A loop phenylalanine, flanked by leucine and proline, marks a greasy patch on this target, a PIN domain-containing protein from Sulfolobaceae. A 92-residue minibinder was modelled against it.

Target sequence: MKKIIFDTAGFLAGLQNLFPQVYTTPLVLDEVKDLRSSNLLRLSMESGKIVVVMPSSSTLAQVTSTISRVKEKGLSQTDISVIALAYDLRPSIVFTDDLGVQNVLLHLGIEFNSVKLSFKLRNKKTAKYKCTACGRIFNTCYIECPYCGHKIVMIREK

Starting binder: NELLEVIPITLRSDEDVERMLELMRRGFEIVNLDLEDGEYVALLGRPVDETGEYIDGEYDPEATREAVEAVVNLMDIAGLPVPRLMRVYLAQ

Predicted complex (target, then binder):
């Protein structure tokens, strides 16, 4: 079974909730913490859904050599750490939309998948629900309004 | 804001998949997917007015196929069982 590796974008898109377990590097986690302060990430860490692993030094060197050979420029140390971890944890799959990362993964024979395409299946916002008769708003999708028994609908921001 | 009629379906069996596909033919789309206790739950939604009456929606067979394909891809990546009917549907 393939190990699922996330870059920063995968976590910002909330995709960890689509899988039993995901792997990442300390550098990715630091970036996510800098960009987002939501409790969602913390709860995922506490549940064991997110596993943080340091890539081996030998693999970091091999990835750096591959990057030079394929002439990829502008890959960050975070990008390199993701690629190296994916190599260490083979068979693995990396969720990333970064074309440079994808190119290096391709040369290493490591699978990848699009964050943007996967994100289409996720609702980013906490859902709100409304009774169509009395107009009351709820955080829970009741079968029917607990006050008047009428239909409940979901409110989605456009 | 948009108001949606929503129906959750846990994608456990071919029967569940048949129900999801029938709802999608009636103008529902997948508005959320979650993994709960090892099973994917699709939340299907379609637009309604303030009274909860459905607004004429369009069935989009290409968007439906794309959504089913995306779900199967995620199931395969997760190493979780894919109901056979989803694969049969995509093979047609």

Every structure and outcome here was computed rather than measured, with effects on binding judged from predicted complexes.

Initially, the binder's second strand and second helix covered that phenylalanine, F19, along with the target's L18 and L121. Its first strand paired with the backbone of target M154, near the positively charged K151 and R156. Each candidate was made from the baseline, meaning the best design so far.

## Candidate 1: two loops

E2→P and G52→D left predicted affinity about level and were not kept. Proline preserved the backbone hydrogen bond to target R156 but gave up the salt bridge and the contact with K158. Position 52 lost its hydrogen bond to target K151. These loop contacts appeared dispensable.

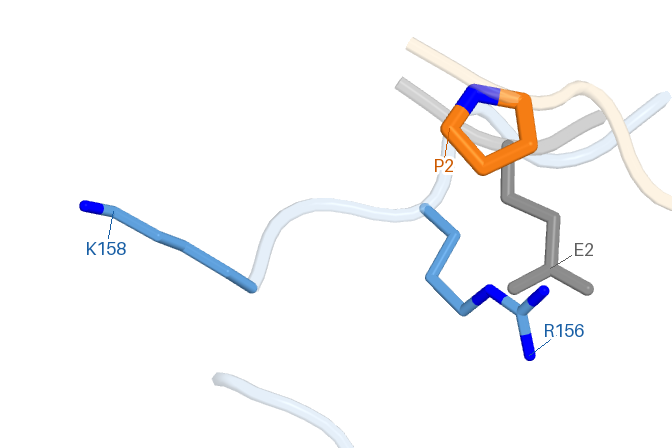
E2→P beside target R156 and K158, with the old side chain gray, the new one orange and target residues blue. The close-ups each come from a single predicted structure, whose polar contacts are dashed; the description keeps to bonds found in a majority of the models.

## Candidate 2: the N-terminus and second strand

With N1→R, E29→Y, N32→L and L35→F, predicted affinity fell. R1 only grazed target I155, Y29 replaced a salt bridge to target R156 with a hydrogen bond, and L32 lost asparagine's hydrogen bond to target N123. F35 still covered target L18, F19 and P20. Weaker polar pairing may have contributed, though no substitution was isolated.

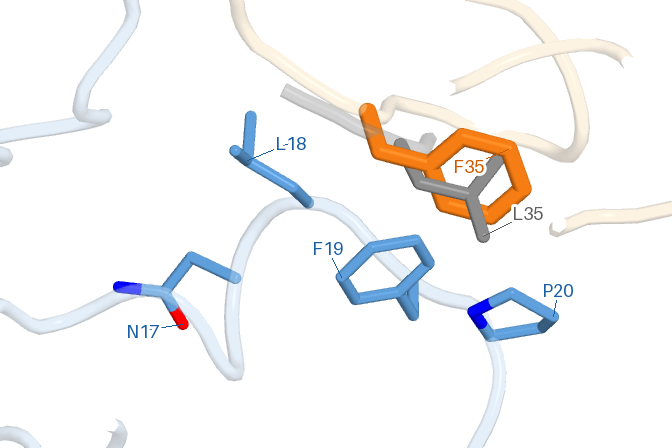
L35→F with target N17, L18, F19 and P20.

## Candidate 3: asparagine and lysine

E5→N and L33→K produced a large predicted loss. In the baseline's strands, E5 had paired with target K151, while L33 lay against target L18 and L121. This candidate could not be placed reliably, so its contacts were unknown, but burying a charge between leucines would plausibly be costly.

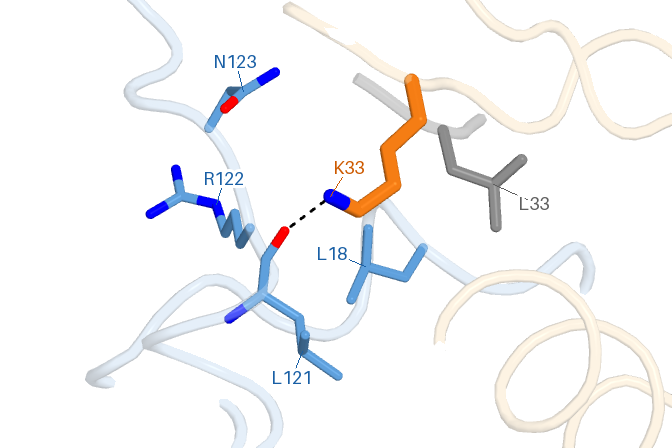
L33→K with target L18, L121, R122 and N123.

## Candidate 4: a strand and a helix

The design carrying E29→Q and I77→K ranked lower. Q29 lost the salt bridge to target R156. On the second helix, I77 had nestled among target I4, F19, I93, F95 and N113; lysine retained only I93 and formed a salt bridge with target E111. That charge pair probably could not repay the lost hydrophobic packing.

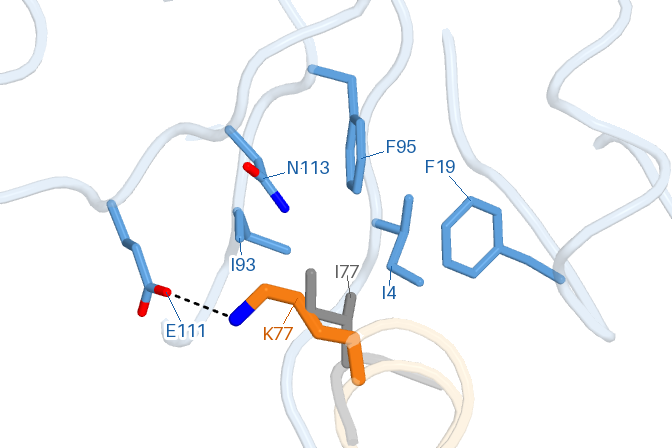
I77→K with target I4, F19, I93, F95 and E111.

## Candidate 5: two tyrosines

E5→Y with L33→Y was computed to be unfavorable. Y5 touched target K151 but lacked the charge for a salt bridge. Y33 still met target L18 and L121, yet lost its backbone hydrogen bond to L121, perhaps because the larger ring disturbed the strand's fit.

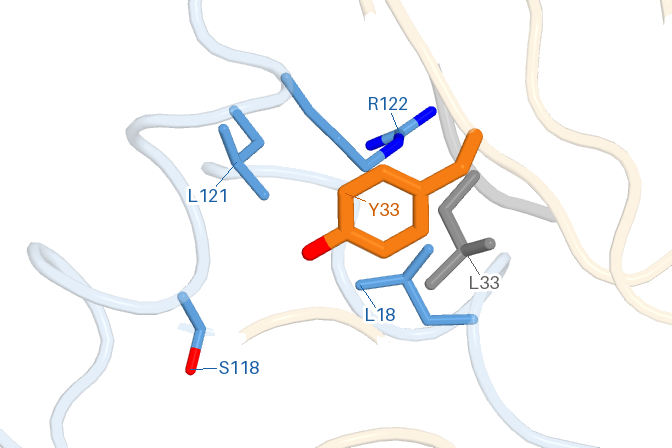
L33→Y with target L18, S118, L121 and R122.

## Candidate 6: tryptophan and histidine

E29→W and N73→H made little difference to the ranking and were set aside. W29 lost the salt bridge to target R156, while H73, on the second helix, gained a hydrogen bond to target N113. Either the effects cancelled or neither mattered much.

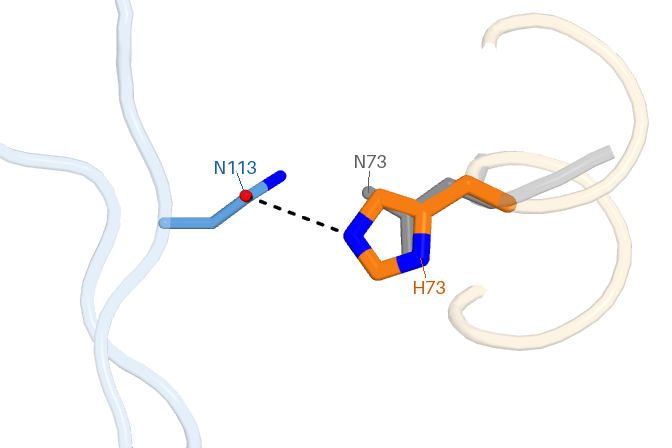
N73→H beside target N113.

## Candidate 7: around the first strand

Predicted affinity held roughly steady with E2→M, L3→R, L4→F and E29→I, leaving the baseline unchanged. The salt bridges to target R156 disappeared, and R3 exchanged packing against target V153 and I155 for a position near the like-charged K130. Backbone hydrogen bonds to target M154 and R156 survived, which may explain the tolerance.

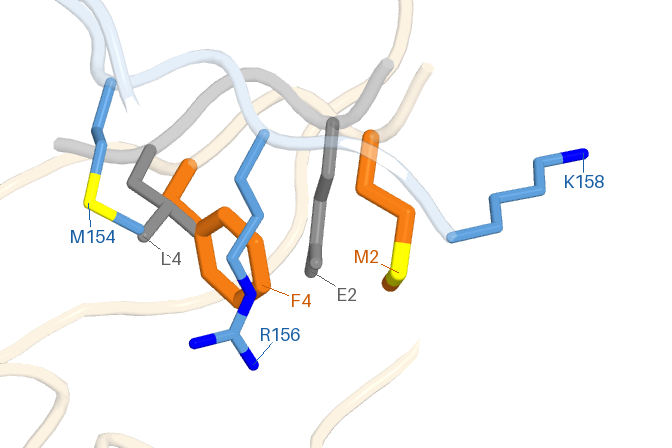
E2→M and L4→F with target M154, R156 and K158.

## Candidate 8: glutamate and glutamine

With L4→E and A70→Q, predicted affinity rose, and this became the baseline. On the first strand, E4 kept the backbone bond to target M154 and added salt bridges to R122 and R156, which leucine could not make. On the second helix, A70 had simply rested against target L121. The longer glutamine reached target L117, S118 and F119 and hydrogen-bonded to both the backbone and side chain of S118.

The second strand adjusted too: binder I30 met target F119 and V31 paired with target R122, while L33 released target L121. Either substitution, or both, could have supplied the gain.

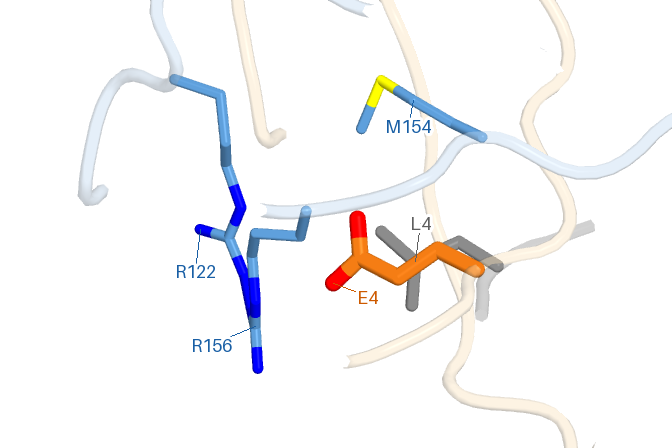
L4→E with target R122, M154 and R156.

## Candidate 9: across the interface

E2→K, D34→E, Y40→L and I77→Y together ranked far lower. No dependable binding arrangement emerged. Previously, E2 and D34 had formed salt bridges with target R156 and K124, and Y40 had hydrogen-bonded to the backbone of target L18. Charge reversal, loss of that hydroxyl and crowding in the pocket around binder I77 were all possible causes.

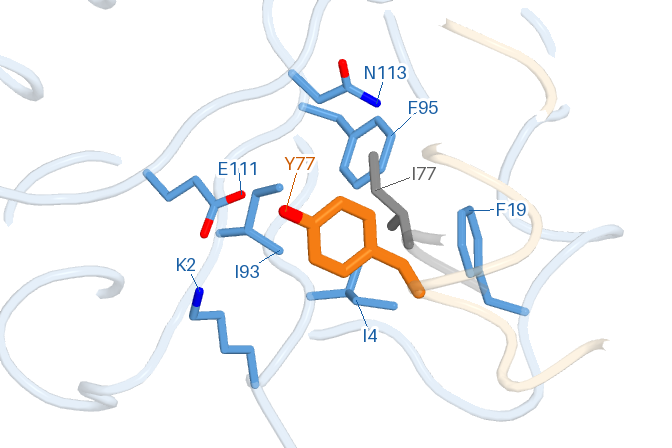
I77→Y with target I4, F19, I93, F95 and N113.

## Candidate 10: two strands and a helix

Predicted affinity fell sharply with E4→I, N32→Q, D34→E and Q70→A. Isoleucine kept the backbone pairing but lost the salt bridges to target R122 and R156, and alanine abandoned target S118. Q32 and E34 moved to target N123. Removing the recently acquired polar contacts probably contributed.

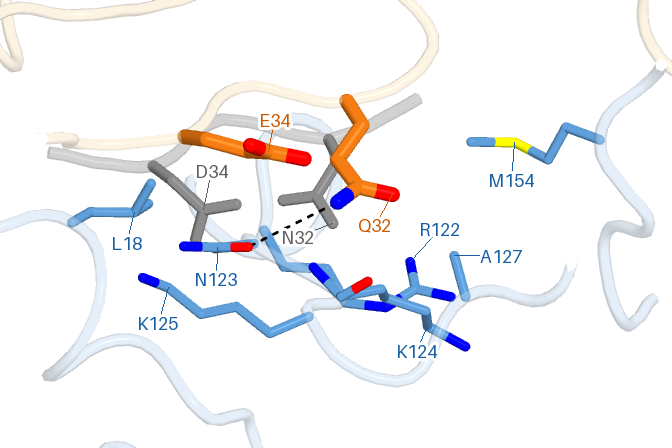
N32→Q and D34→E near target R122, N123 and K124.

## Candidate 11: isoleucine and asparagine

D34→I and Q70→N were expected to hurt considerably. I34 traded a salt bridge with target K124 for contact with I143. N70, one carbon shorter than glutamine, touched target L121 instead of bonding to S118. The binder shifted and lost first-strand salt bridges, suggesting that charge at 34, reach at 70 or both helped position it.

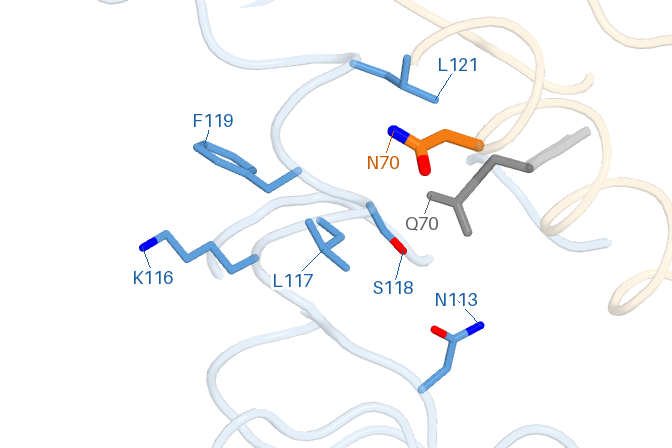
Q70→N near target L117, S118, F119 and L121.

## Candidate 12: two strands and a loop

A large predicted loss followed L3→I, Y40→W, E50→R and T51→F. I3 retained target V153 but not I155. On the third strand, W40 stayed against target L18 without tyrosine's hydrogen bond. Loop positions 50 and 51 had only brushed the target, so the strand changes seemed likelier causes. Binder E4 also lost its salt bridge to target R122.

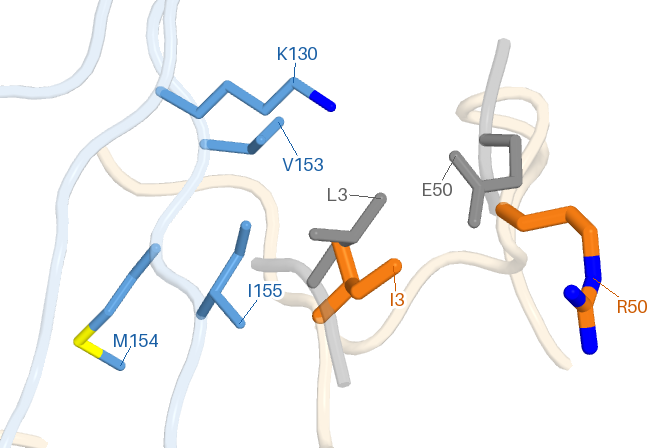
L3→I and E50→R with target K130, V153, M154 and I155.

## Candidate 13: along the second helix

The pair Q70→A and A78→L was computed to be unfavorable. A70 touched target L117 but no longer hydrogen-bonded to S118. L78 kept alanine's contact with target F19 and also reached P20. The extra packing apparently did not compensate, or the added bulk was itself a burden.

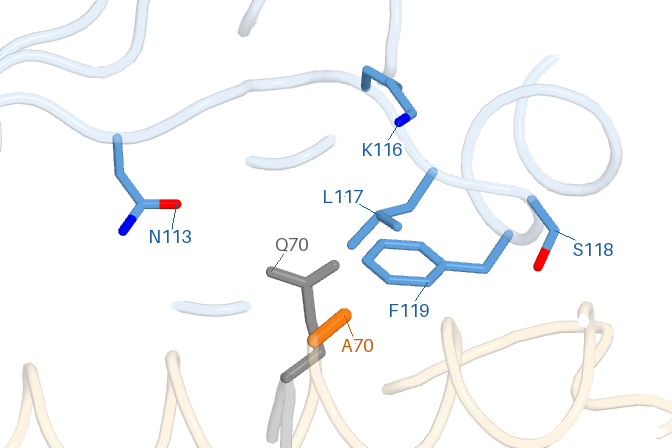
Q70→A near target L117, S118 and F119.

## Candidate 14: second-strand neighbors

D34→E and L35→R gave a predicted gain and entered the baseline. E34 lay against target K124 without the earlier salt bridge. R35 retained target L18 and P20, presumably through the hydrocarbon part of its side chain, but approached the like-charged K49. Binder N32 gained packing against target L121 and R122. These mixed changes did not clearly explain the improvement.

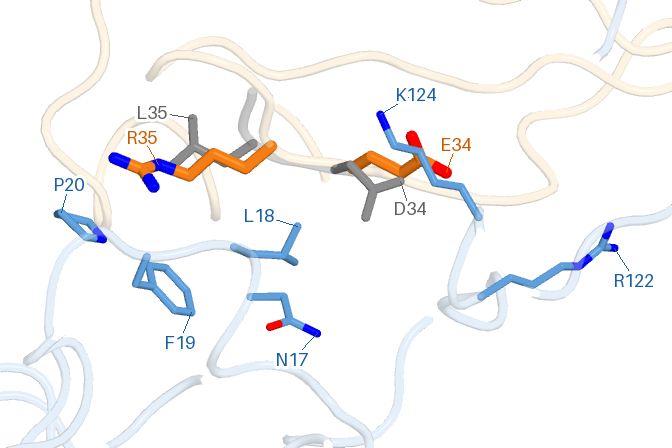
L35→R and D34→E near target L18, F19, P20 and K124.

## Candidate 15: proline and aspartate

E2→P and G38→D brought no clear predicted gain or loss, so the baseline stood. P2 kept the backbone bond to target R156 and leaned on that residue instead of K158. Loop position 38 made no lasting target contact before or after.

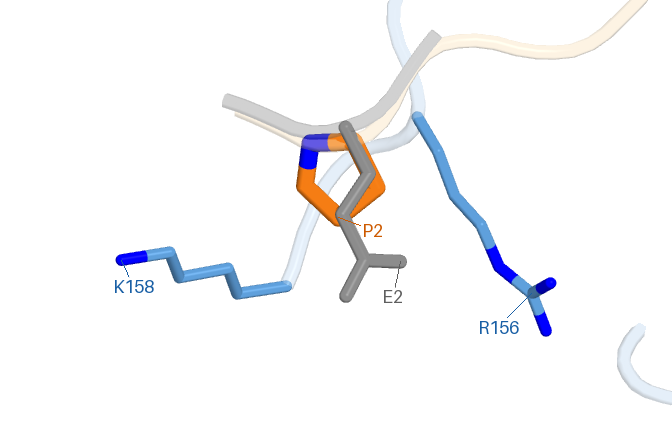
E2→P with target R156 and K158.

## Candidate 16: hydrophobic side chains

E34→Y, E36→F, I77→L and A78→I were computed to be strongly unfavorable. Both strand glutamates had contacted target K124, E36 through a salt bridge, and neither aromatic replacement did. L77 lost target F19 and N113, while I78 added P20. The binder shifted toward target C141, possibly because its acidic anchor was gone or its helix fitted differently.

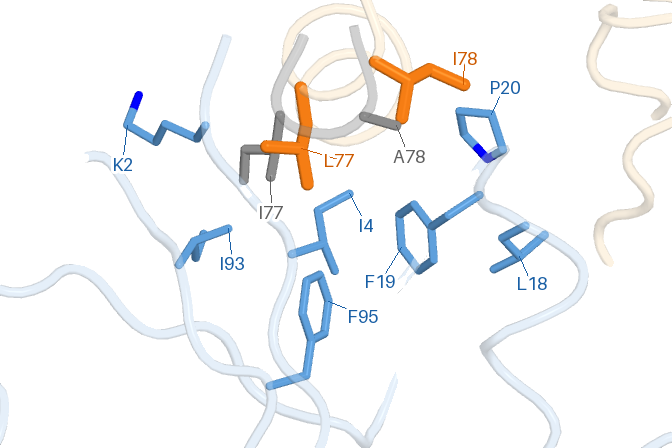
I77→L and A78→I near target I4, F19, P20, I93 and F95.

## Candidate 17: scattered positions

With E2→P, R25→S, L43→F and T64→S, the design ranked higher and became the baseline. P2 again kept the backbone bond to target R156 and rested against it. The helix serines and third-strand F43, like their predecessors, had no persistent target contact. Binder R35 no longer sat near target K49, which may have eased repulsion, but the contacts offered little other explanation. Proline had earlier appeared in two neutral candidates, so it could not simply be credited.

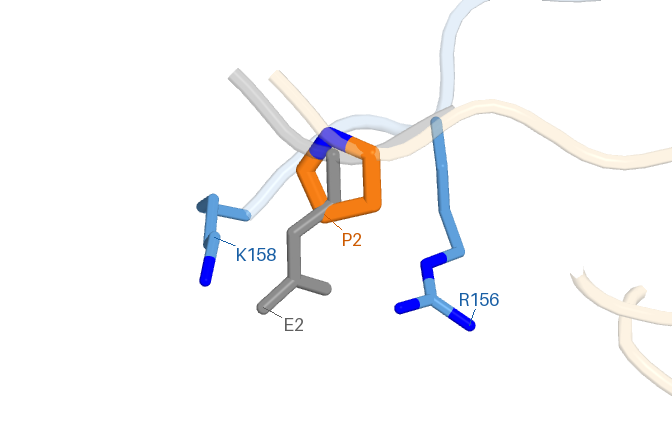
E2→P next to target R156 and K158.

## What the predictions favor

Candidate 17 was the best overall and ranked far higher than the start. It carried E2→P, L4→E, R25→S, D34→E, L35→R, L43→F, T64→S and A70→Q.

Final binder: NPLEEVIPITLRSDEDVERMLELMSRGFEIVNLEREDGEYVAFLGRPVDETGEYIDGEYDPEASREAVEQVVNLMDIAGLPVPRLMRVYLAQ

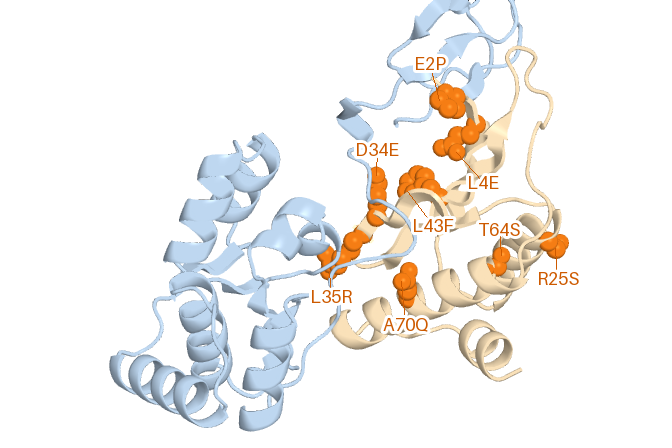
The final complex, with the target pale blue, the binder pale orange and side chains that differ from the start as orange spheres.

The predictions favor a hydrophobic center with well-placed polar contacts around it. At the center, binder I77 fitted the pocket formed by target I4, F19, I93 and F95, with the small A78 alongside. Binder L33 covered target L18 and F119, and Y40 hydrogen-bonded to the backbone of target L18.

Around that center, they favor glutamine at 70 to reach target S118, and acids facing the target's basic residues: E4 toward R122, E5 toward K151, and E34 and E36 toward K124, where both formed salt bridges in the final model. The first strand and its preceding loop tolerated varied side chains while keeping their backbone pairing with target M154 and R156. Position 35 accepted leucine or arginine against target L18 and P20.

The predictions argue against lysine or tyrosine at 33 and 77, shortening Q70, enlarging A78, replacing Y40, and swapping the acids near target K124 for hydrophobic residues. Because the substitutions always came in groups, each of these preferences remains an inference.